The starting design was a 125-residue nanobody directed at a MORN repeat-containing protein from Cryobacterium, possibly a single domain of it. It sat mainly against the target's strands. All structures and binding outcomes described here were computed, and none was measured in an experiment.

Target sequence: MPQLNDDHRPGGEHTERYADGGIKATGHRVNGELEGYWEWFRKDGSKMRSGYFSHSVQVGEWITYNRSSEPHKTTQLKPPPATG

Starting nanobody: DVQLVESGGGLVQPGGSLRLSCAASGRTFGIFYMGWFRQAPGKEREFVVAIDIFGNTYDAVSLEGRFTISRDNAKNTVYLQINSLRPEDTAVYYCASAFNIDSDTVRYSDEWEYWGQGTLVTVSS

Predicted complex (target, then binder):
């Protein structure tokens, strides 16, 4: 079996859902960590928040949305500092 | 999944101060909304404070600012500083976290996704 694609079952598209099946959060995981672009939704389906992760650390542009799914506030987070 | 473990509870004197800690485990833990609730004997669980991913805080107005939340994302830990302790602050204090909670609903306990087992604070009368 090829080891390149099966090591720790690396991540892919991940969707968390409310009990009624509506999307709560969606984005990618790599080796169990949040990576790249993620979106969050309220129970009524409106977009609540979006932003980026690098190794589960918030980076880049983050947006909160009002209940009409329009951007309300934008926060720019810098990348995590390099180690050493 | 996120696991939350509170610590720092104990017996304190009125007028004193106490700092509770909540250690989060799991790789995707606690860099989202974090909050504190409390439950006194014979009462329902009540909202104390919350902190969002940007550091904005949301306080229960009835507690008059005596309760301060802070977070240290590098240590996966949230804190609750309690000042000017009163006997009515006696309660089990619970840490909570959520990926997906709206800032205007943080006071509702059913909006929170993960909970600790609680730490008891007793203020002598």
């Amino acid at each position: 079996m090829p080891q390149l694609n099966d090591d720790h079952r690396p991540g892919g598209e991940h969707t968390e859902r409310y009990a009624d099946g509506g999307i709560k959060a969606t984005g990618h995981r790599v080796n169990g960590e949040l990576e790249g672009y993620w979106e969050w939704f309220r129970k009524d389906g409106s977009k609540m928040r979006s932003g980026y992760f690098s190794h589960s650390v918030q980076v880049g542009e983050w947006i909160t949305y009002n209940r009409s799914s329009e951007p309300h506030k934008t926060t720019q987070l810098k990348p995590p500092p390099a180690t050493g | 999944d996120v696991q939350l473990v509170e610590s720092g509870g104990g017996l304190v004197q009125p007028g004193g101060s106490l700092r509770l800690s909540c250690a989060a485990s799991g790789r995707t833990f606690g860099i989202f909304y974090m909050g504190w609730f409390r439950q006194a004997p014979g009462k329902e669980r009540e909202f104390v404070v919350a902190i969002d991913i940007f550091g904005n805080t949301y306080d229960a107005v009835s507690l008059e600012g005596r309760f301060t939340i802070s977070r240290d994302n590098a240590k996966n830990t949230v804190y609750l500083q309690i000042n000017s302790l009163r006997p009515e602050d006696t309660a089990v204090y619970y840490c909570a976290s959520a990926f997906n909670i709206d800032s205007d609903t943080v006071r509702y306990s059913d909006e929170w996704e993960y909970w600790g087992q609680g730490t008891l604070v007793t203020v002598s009368s």

Residues are numbered sequentially along each chain, without an antibody numbering scheme. In CDR3, the binder's Asn100 lay against target Lys24, Trp40 and Met48, while Asp102, Asp104 and Glu113 formed salt bridges with basic target residues. CDR1 touched target Leu34, Arg49 and Phe53, and CDR2 rested on target Gln58, Trp62 and Thr75.

## Mutant 1

I31L+F32L was predicted to bind about as well as the starting design. In CDR1, Leu31 kept isoleucine's contact with target Phe53 and also reached Leu34 and Trp40, while position 32 made no consistent contact before or after. The added hydrophobic contact may have been offset elsewhere, as binder Phe54 lost target Thr75 and binder Asn100 stopped resting against target Lys24. The starting design was retained.

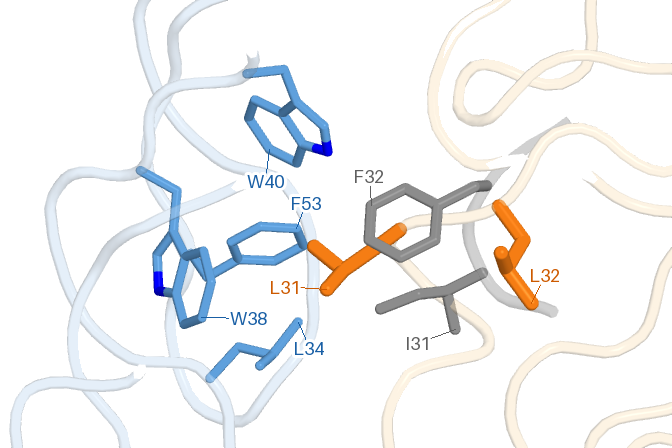
I31L+F32L near target Leu34, Trp40 and Phe53, with the old binder overlaid on the new pose (in close-ups, old side chains are gray, new ones orange and target residues blue). These views use one predicted model apiece and draw its polar contacts as dashes; a bond that most other predictions lack is treated as absent in the text.

## Mutant 2

The predicted affinity of D102R+D104N fell below that of the best design so far, still the starting sequence. Binder Asp102 had formed salt bridges with target Arg42 and Arg67, and Asp104 with Arg67. The mutant could not be placed reliably, so its contacts were unknown. Replacing these acids with a positive and a neutral side chain plausibly turned attraction into repulsion.

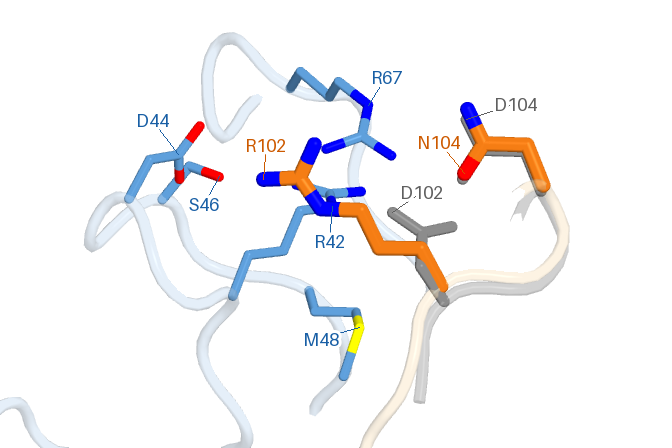
D102R+D104N overlaid on the earlier pose, beside target Arg42, Met48 and Arg67.

## Mutant 3

With I31R+I101L, the binder's computed hold on the target was weaker. Binder Ile31 had leaned on target Phe53, whereas Ile101 only grazed target Met48 and Arg49. No dependable pose emerged. A charged arginine may have suited the Phe53 contact less than isoleucine or leucine, although the mutation at 101 could also have contributed.

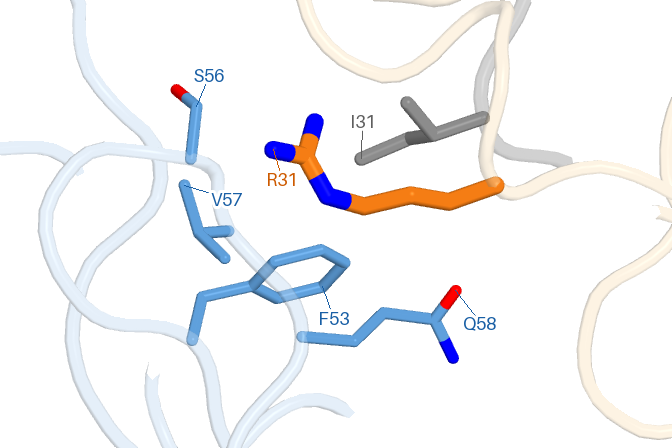
I31R beside target Phe53, Val57 and Gln58.

## Mutant 4

I101A+D102L was expected to bind more weakly than the best design so far. Alanine shortened a binder side chain that had little contact, and leucine removed the charge facing target Arg42 and Arg67. The binding geometry was uncertain, but hydrophobic bulk near target Met48 seemed a poor substitute for the salt bridges.

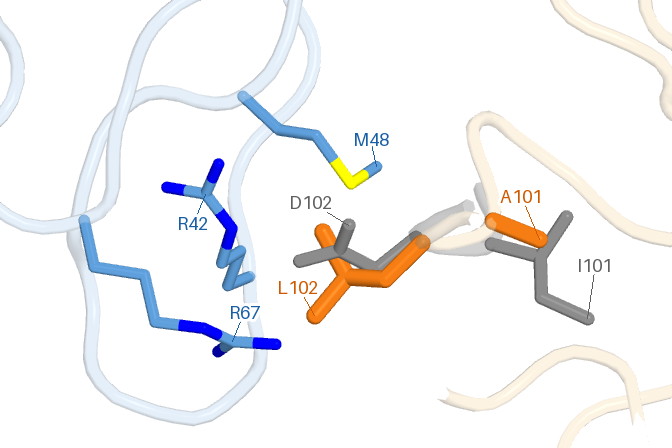
I101A+D102L overlaid on the earlier pose, near target Arg42, Met48 and Arg67.

## Mutant 5

For predicted binding, D102G+Y108R was detrimental, and the complex was poorly defined. Binder Tyr108 had made no lasting target contact, making the loss of Asp102 the simpler explanation. Glycine offered nothing to target Arg42 or Arg67 and may have loosened CDR3.

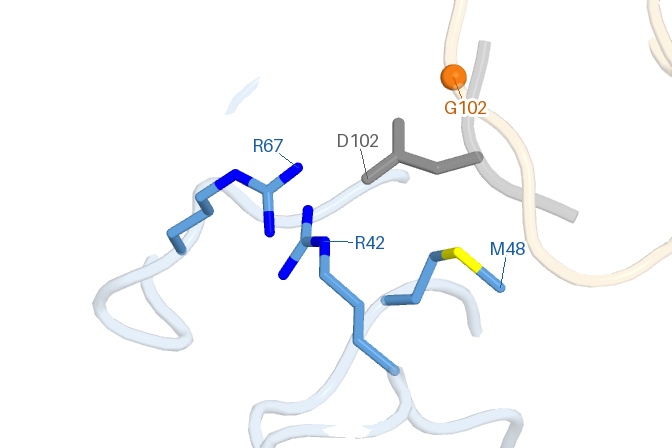
D102G beside target Arg42, Met48 and Arg67.

## Mutant 6

Modelled with the target, R27K+E113W appeared to be a weaker binder. The CDR1 mutation preserved the charge of Arg27, which only brushed target Glu33. Tryptophan, however, could not maintain the salt bridge from binder Glu113 to target Lys24. That was the likelier cost, although no trustworthy pose was available to confirm it.

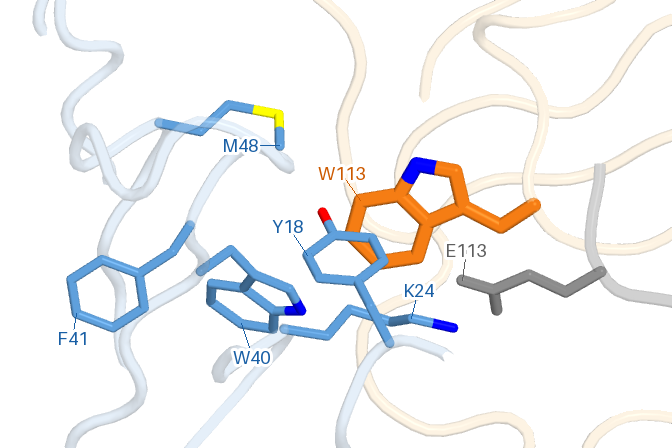
E113W near target Tyr18, Lys24 and Trp40.

## Mutant 7

F54P+D102P ranked below the best design so far in predicted binding, and its placement was unresolved. It removed both the CDR2 aromatic ring lying on target Trp62 and Thr75 and the CDR3 acid facing target Arg42 and Arg67. Proline also restricts the backbone, so either loop might have been distorted.

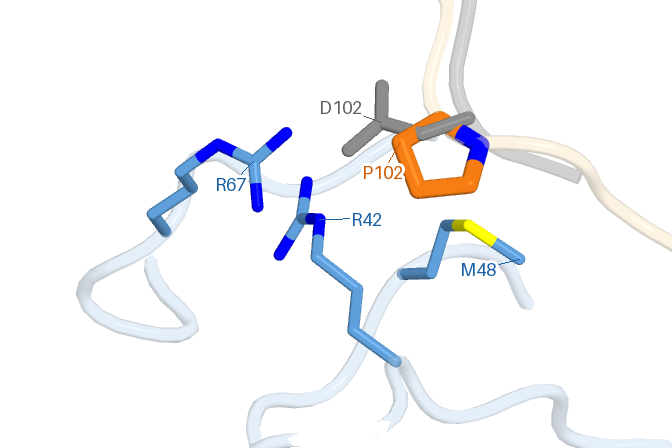
D102P overlaid on the earlier pose, near target Arg42, Met48 and Arg67.

## Mutant 8

The computed affinity of I31S+D102W dropped below that of the best design so far. Serine offered less hydrophobic surface to target Phe53, and tryptophan put an uncharged ring where binder Asp102 had paired with arginines. No reliable pose was obtained, but the result again suggested that size could not replace charge at 102.

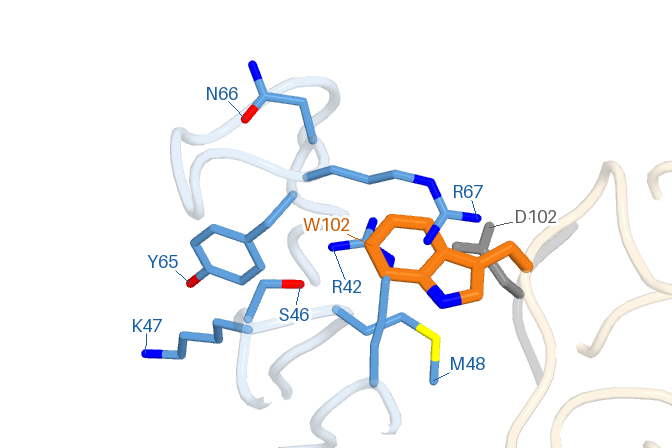
D102W overlaid on the earlier pose, among target Arg42, Met48, Tyr65 and Arg67.

## Mutant 9

F99L+N100Y weakened the modelled hold on the target and left the pose uncertain. Binder Phe99 had hydrogen-bonded to target Trp40 and Arg49 through backbone atoms, which leucine shares. Binder Asn100 had hydrogen-bonded to target Tyr18 and to the backbone of Lys24 and Phe41. A bulky tyrosine probably could not reproduce that compact polar network.

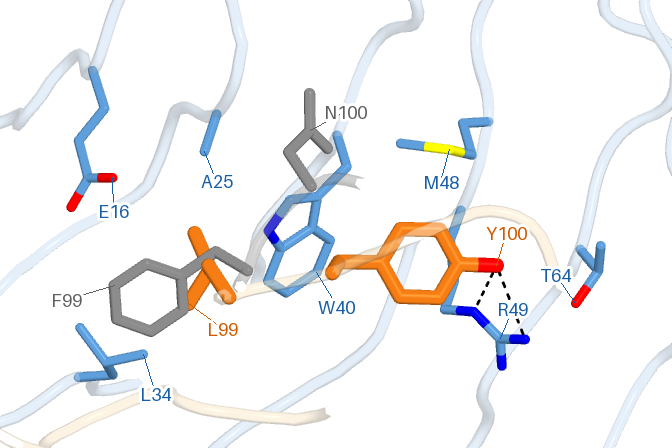
F99L+N100Y near target Trp40, Met48 and Arg49.

## Mutant 10

Y33T+F54M was expected to bind less tightly than the best design so far. The binder lost aromatic rings from Tyr33, against target Arg49, and Phe54, against target Trp62 and Thr75. Smaller threonine and flexible methionine may have covered these surfaces less well, though the mutant's own contacts could not be established. The starting design remained the reference.

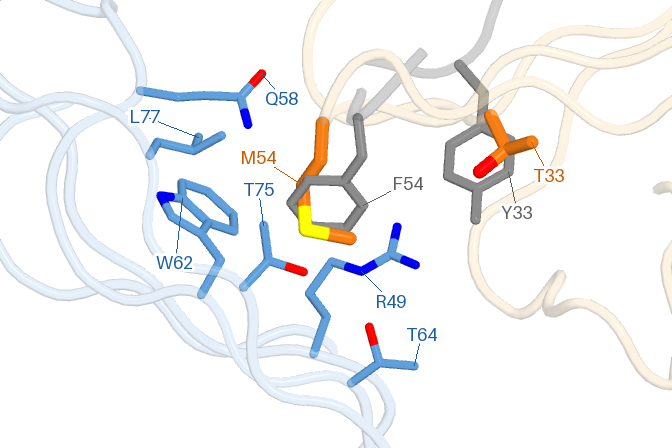
Y33T+F54M near target Arg49, Trp62 and Thr75.

## Mutant 11

R27N+F99L was strongly beneficial to predicted binding and became the best design so far. Binder Asn27 made no persistent contact, while Leu99 nestled against target Lys24 and Trp40, keeping the backbone hydrogen bond to Arg49 but not the one to Trp40.

The pose also shifted. Binder Phe29 met target Leu34, Phe32 met target Arg49, and Asn100 gained a hydrogen bond to Arg49. Meanwhile, binder Ile31, Tyr33 and Asn100 eased away from target Phe53, Arg49 and Lys24, respectively. Leucine may have allowed a better seating, but neither mutation was tested alone. Its presence here also pointed to N100Y as the problem in mutant 9.

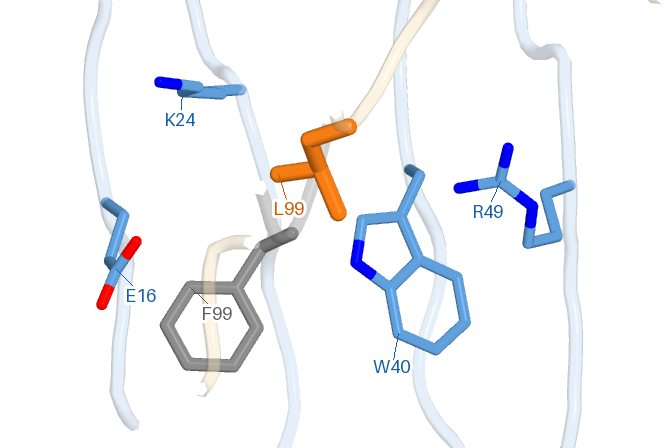
F99L among target Glu16, Lys24, Trp40 and Arg49.

## Mutant 12

Modelled on this new background, Y33V+I53A appeared to be a far weaker binder, with no well-defined pose. Binder Ile53 had rested on target Gln58, and Tyr33 by now only skimmed target Arg49. These modest contacts did not readily explain so large a loss; the larger side chains may also have supported the loops.

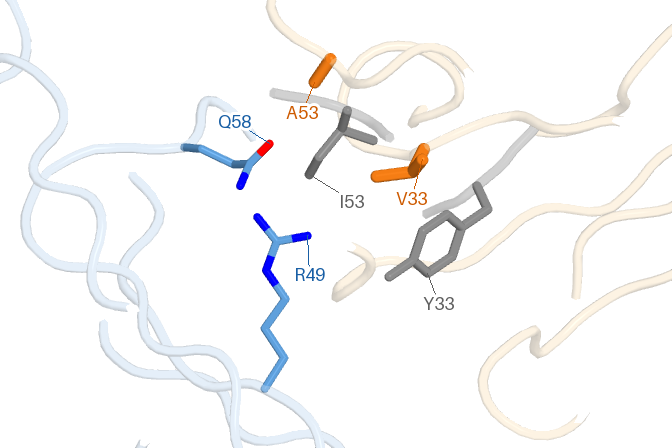
Y33V+I53A near target Arg49 and Gln58.

## Mutant 13

Y33W+D102S ranked far below the best design so far in predicted binding and could not be positioned with confidence. Serine removed the salt bridges from binder Asp102 to target Arg42 and Arg67, suggesting that polarity without charge was insufficient. Tryptophan might also have crowded position 33, near target Arg49.

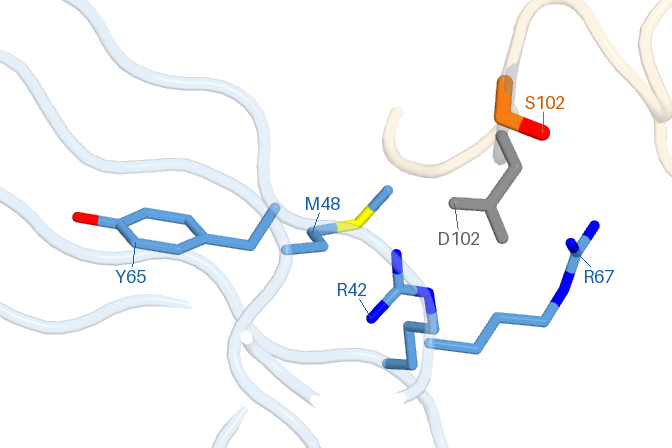
D102S overlaid on the earlier pose, near target Arg42, Tyr65 and Arg67.

## Mutant 14

The predicted affinity of F29K+D104E sank far below that of the best design so far, and the geometry was unclear. Lysine replaced the binder ring touching target Leu34 and may have been repelled by nearby target Arg29. Glutamate kept the charge at 104, but its extra length could have disturbed the salt bridge to target Arg67.

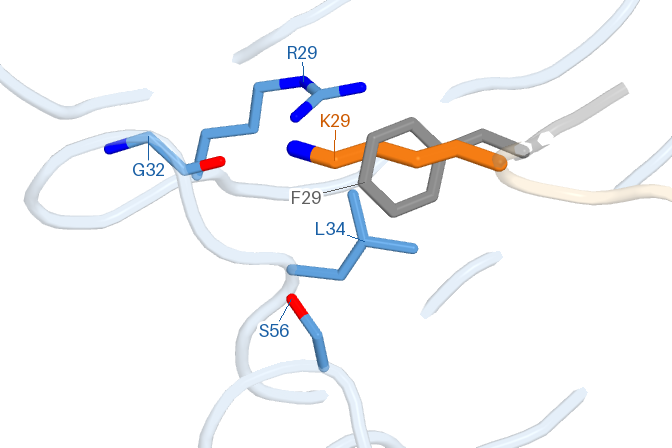
F29K overlaid on the earlier pose, near target Arg29 and Leu34.

## Mutant 15

L99E+I101M strengthened the computed hold on the target and was carried forward. Binder Glu99 kept leucine's contacts and added a salt bridge to target Lys24 and a hydrogen bond to target Trp40. These gains apparently outweighed the like charge of nearby target Glu16. Binder Asn100 regained its packing with Lys24, while Met101, like isoleucine, only grazed target Met48 and Arg49. The contacts therefore pointed to Glu99, although its effect was not isolated.

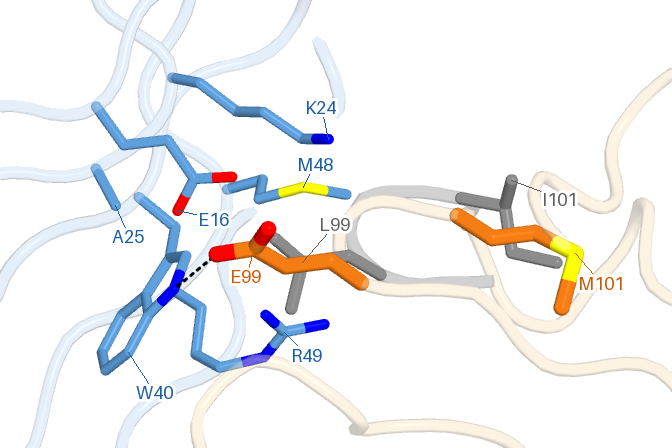
L99E+I101M among target Glu16, Lys24, Trp40, Met48 and Arg49.

## Mutant 16

F29D+G30Q was expected to bind more tightly than the best design so far and replaced it. Binder Asp29 still touched target Leu34 and added a salt bridge to target Arg29, consistent with the poor showing of the mutant carrying lysine here. Binder Gln30 made slight contact with target Glu16, where glycine had made no steady contact, and Asn100 lost its hydrogen bond to target Arg49. The new charge pair was the most plausible, though unproven, source of the gain.

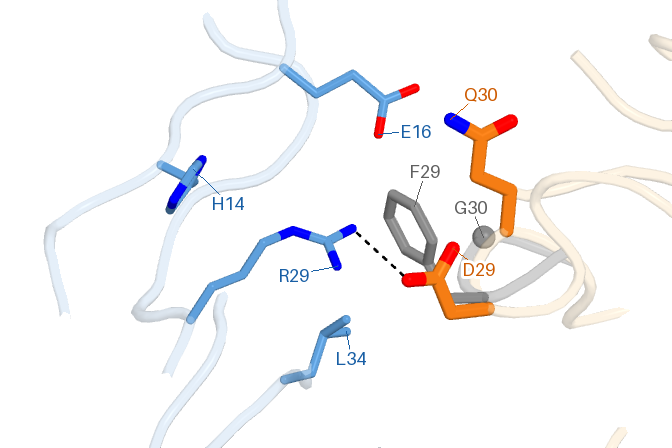
F29D+G30Q near target His14, Glu16, Arg29 and Leu34.

## Final design and target preferences

Mutant 16 was the best design overall, carrying R27N+F29D+G30Q+F99E+I101M relative to the start. It was predicted to bind far better than the starting nanobody, with a confidently modelled interface.

Final sequence: DVQLVESGGGLVQPGGSLRLSCAASGNTDQIFYMGWFRQAPGKEREFVVAIDIFGNTYDAVSLEGRFTISRDNAKNTVYLQINSLRPEDTAVYYCASAENMDSDTVRYSDEWEYWGQGTLVTVSS

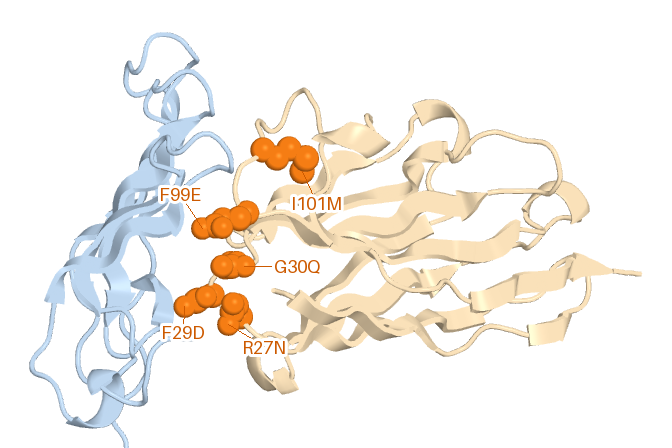
The final complex, with the target pale blue, the binder pale orange and side chains differing from the start shown as orange spheres.

The predictions favored acidic binder residues facing the target's basic side chains: Asp29 at Arg29, Glu99 and Glu113 at Lys24, Asp102 at Arg42 and Arg67, and Asp104 at Arg67. They also favored a compact amide at binder position 100, hydrogen-bonding to target Tyr18 and the neighboring backbone. Hydrophobic binder residues completed the interface, with Phe32 on target Trp40, Arg49 and Trp62, Ile53 on Gln58 and Trp62, and Phe54 on Trp62, Thr75 and Leu77.

The predictions argued most consistently against replacing binder Asp102. They also disfavored positive charge at binder positions 29 and 31, bulky rings at 100 and 113, changes to Asp104 or Tyr33, and loss of hydrophobic bulk at 53 and 54. Because every mutant carried paired mutations, these preferences for individual positions remained inferences.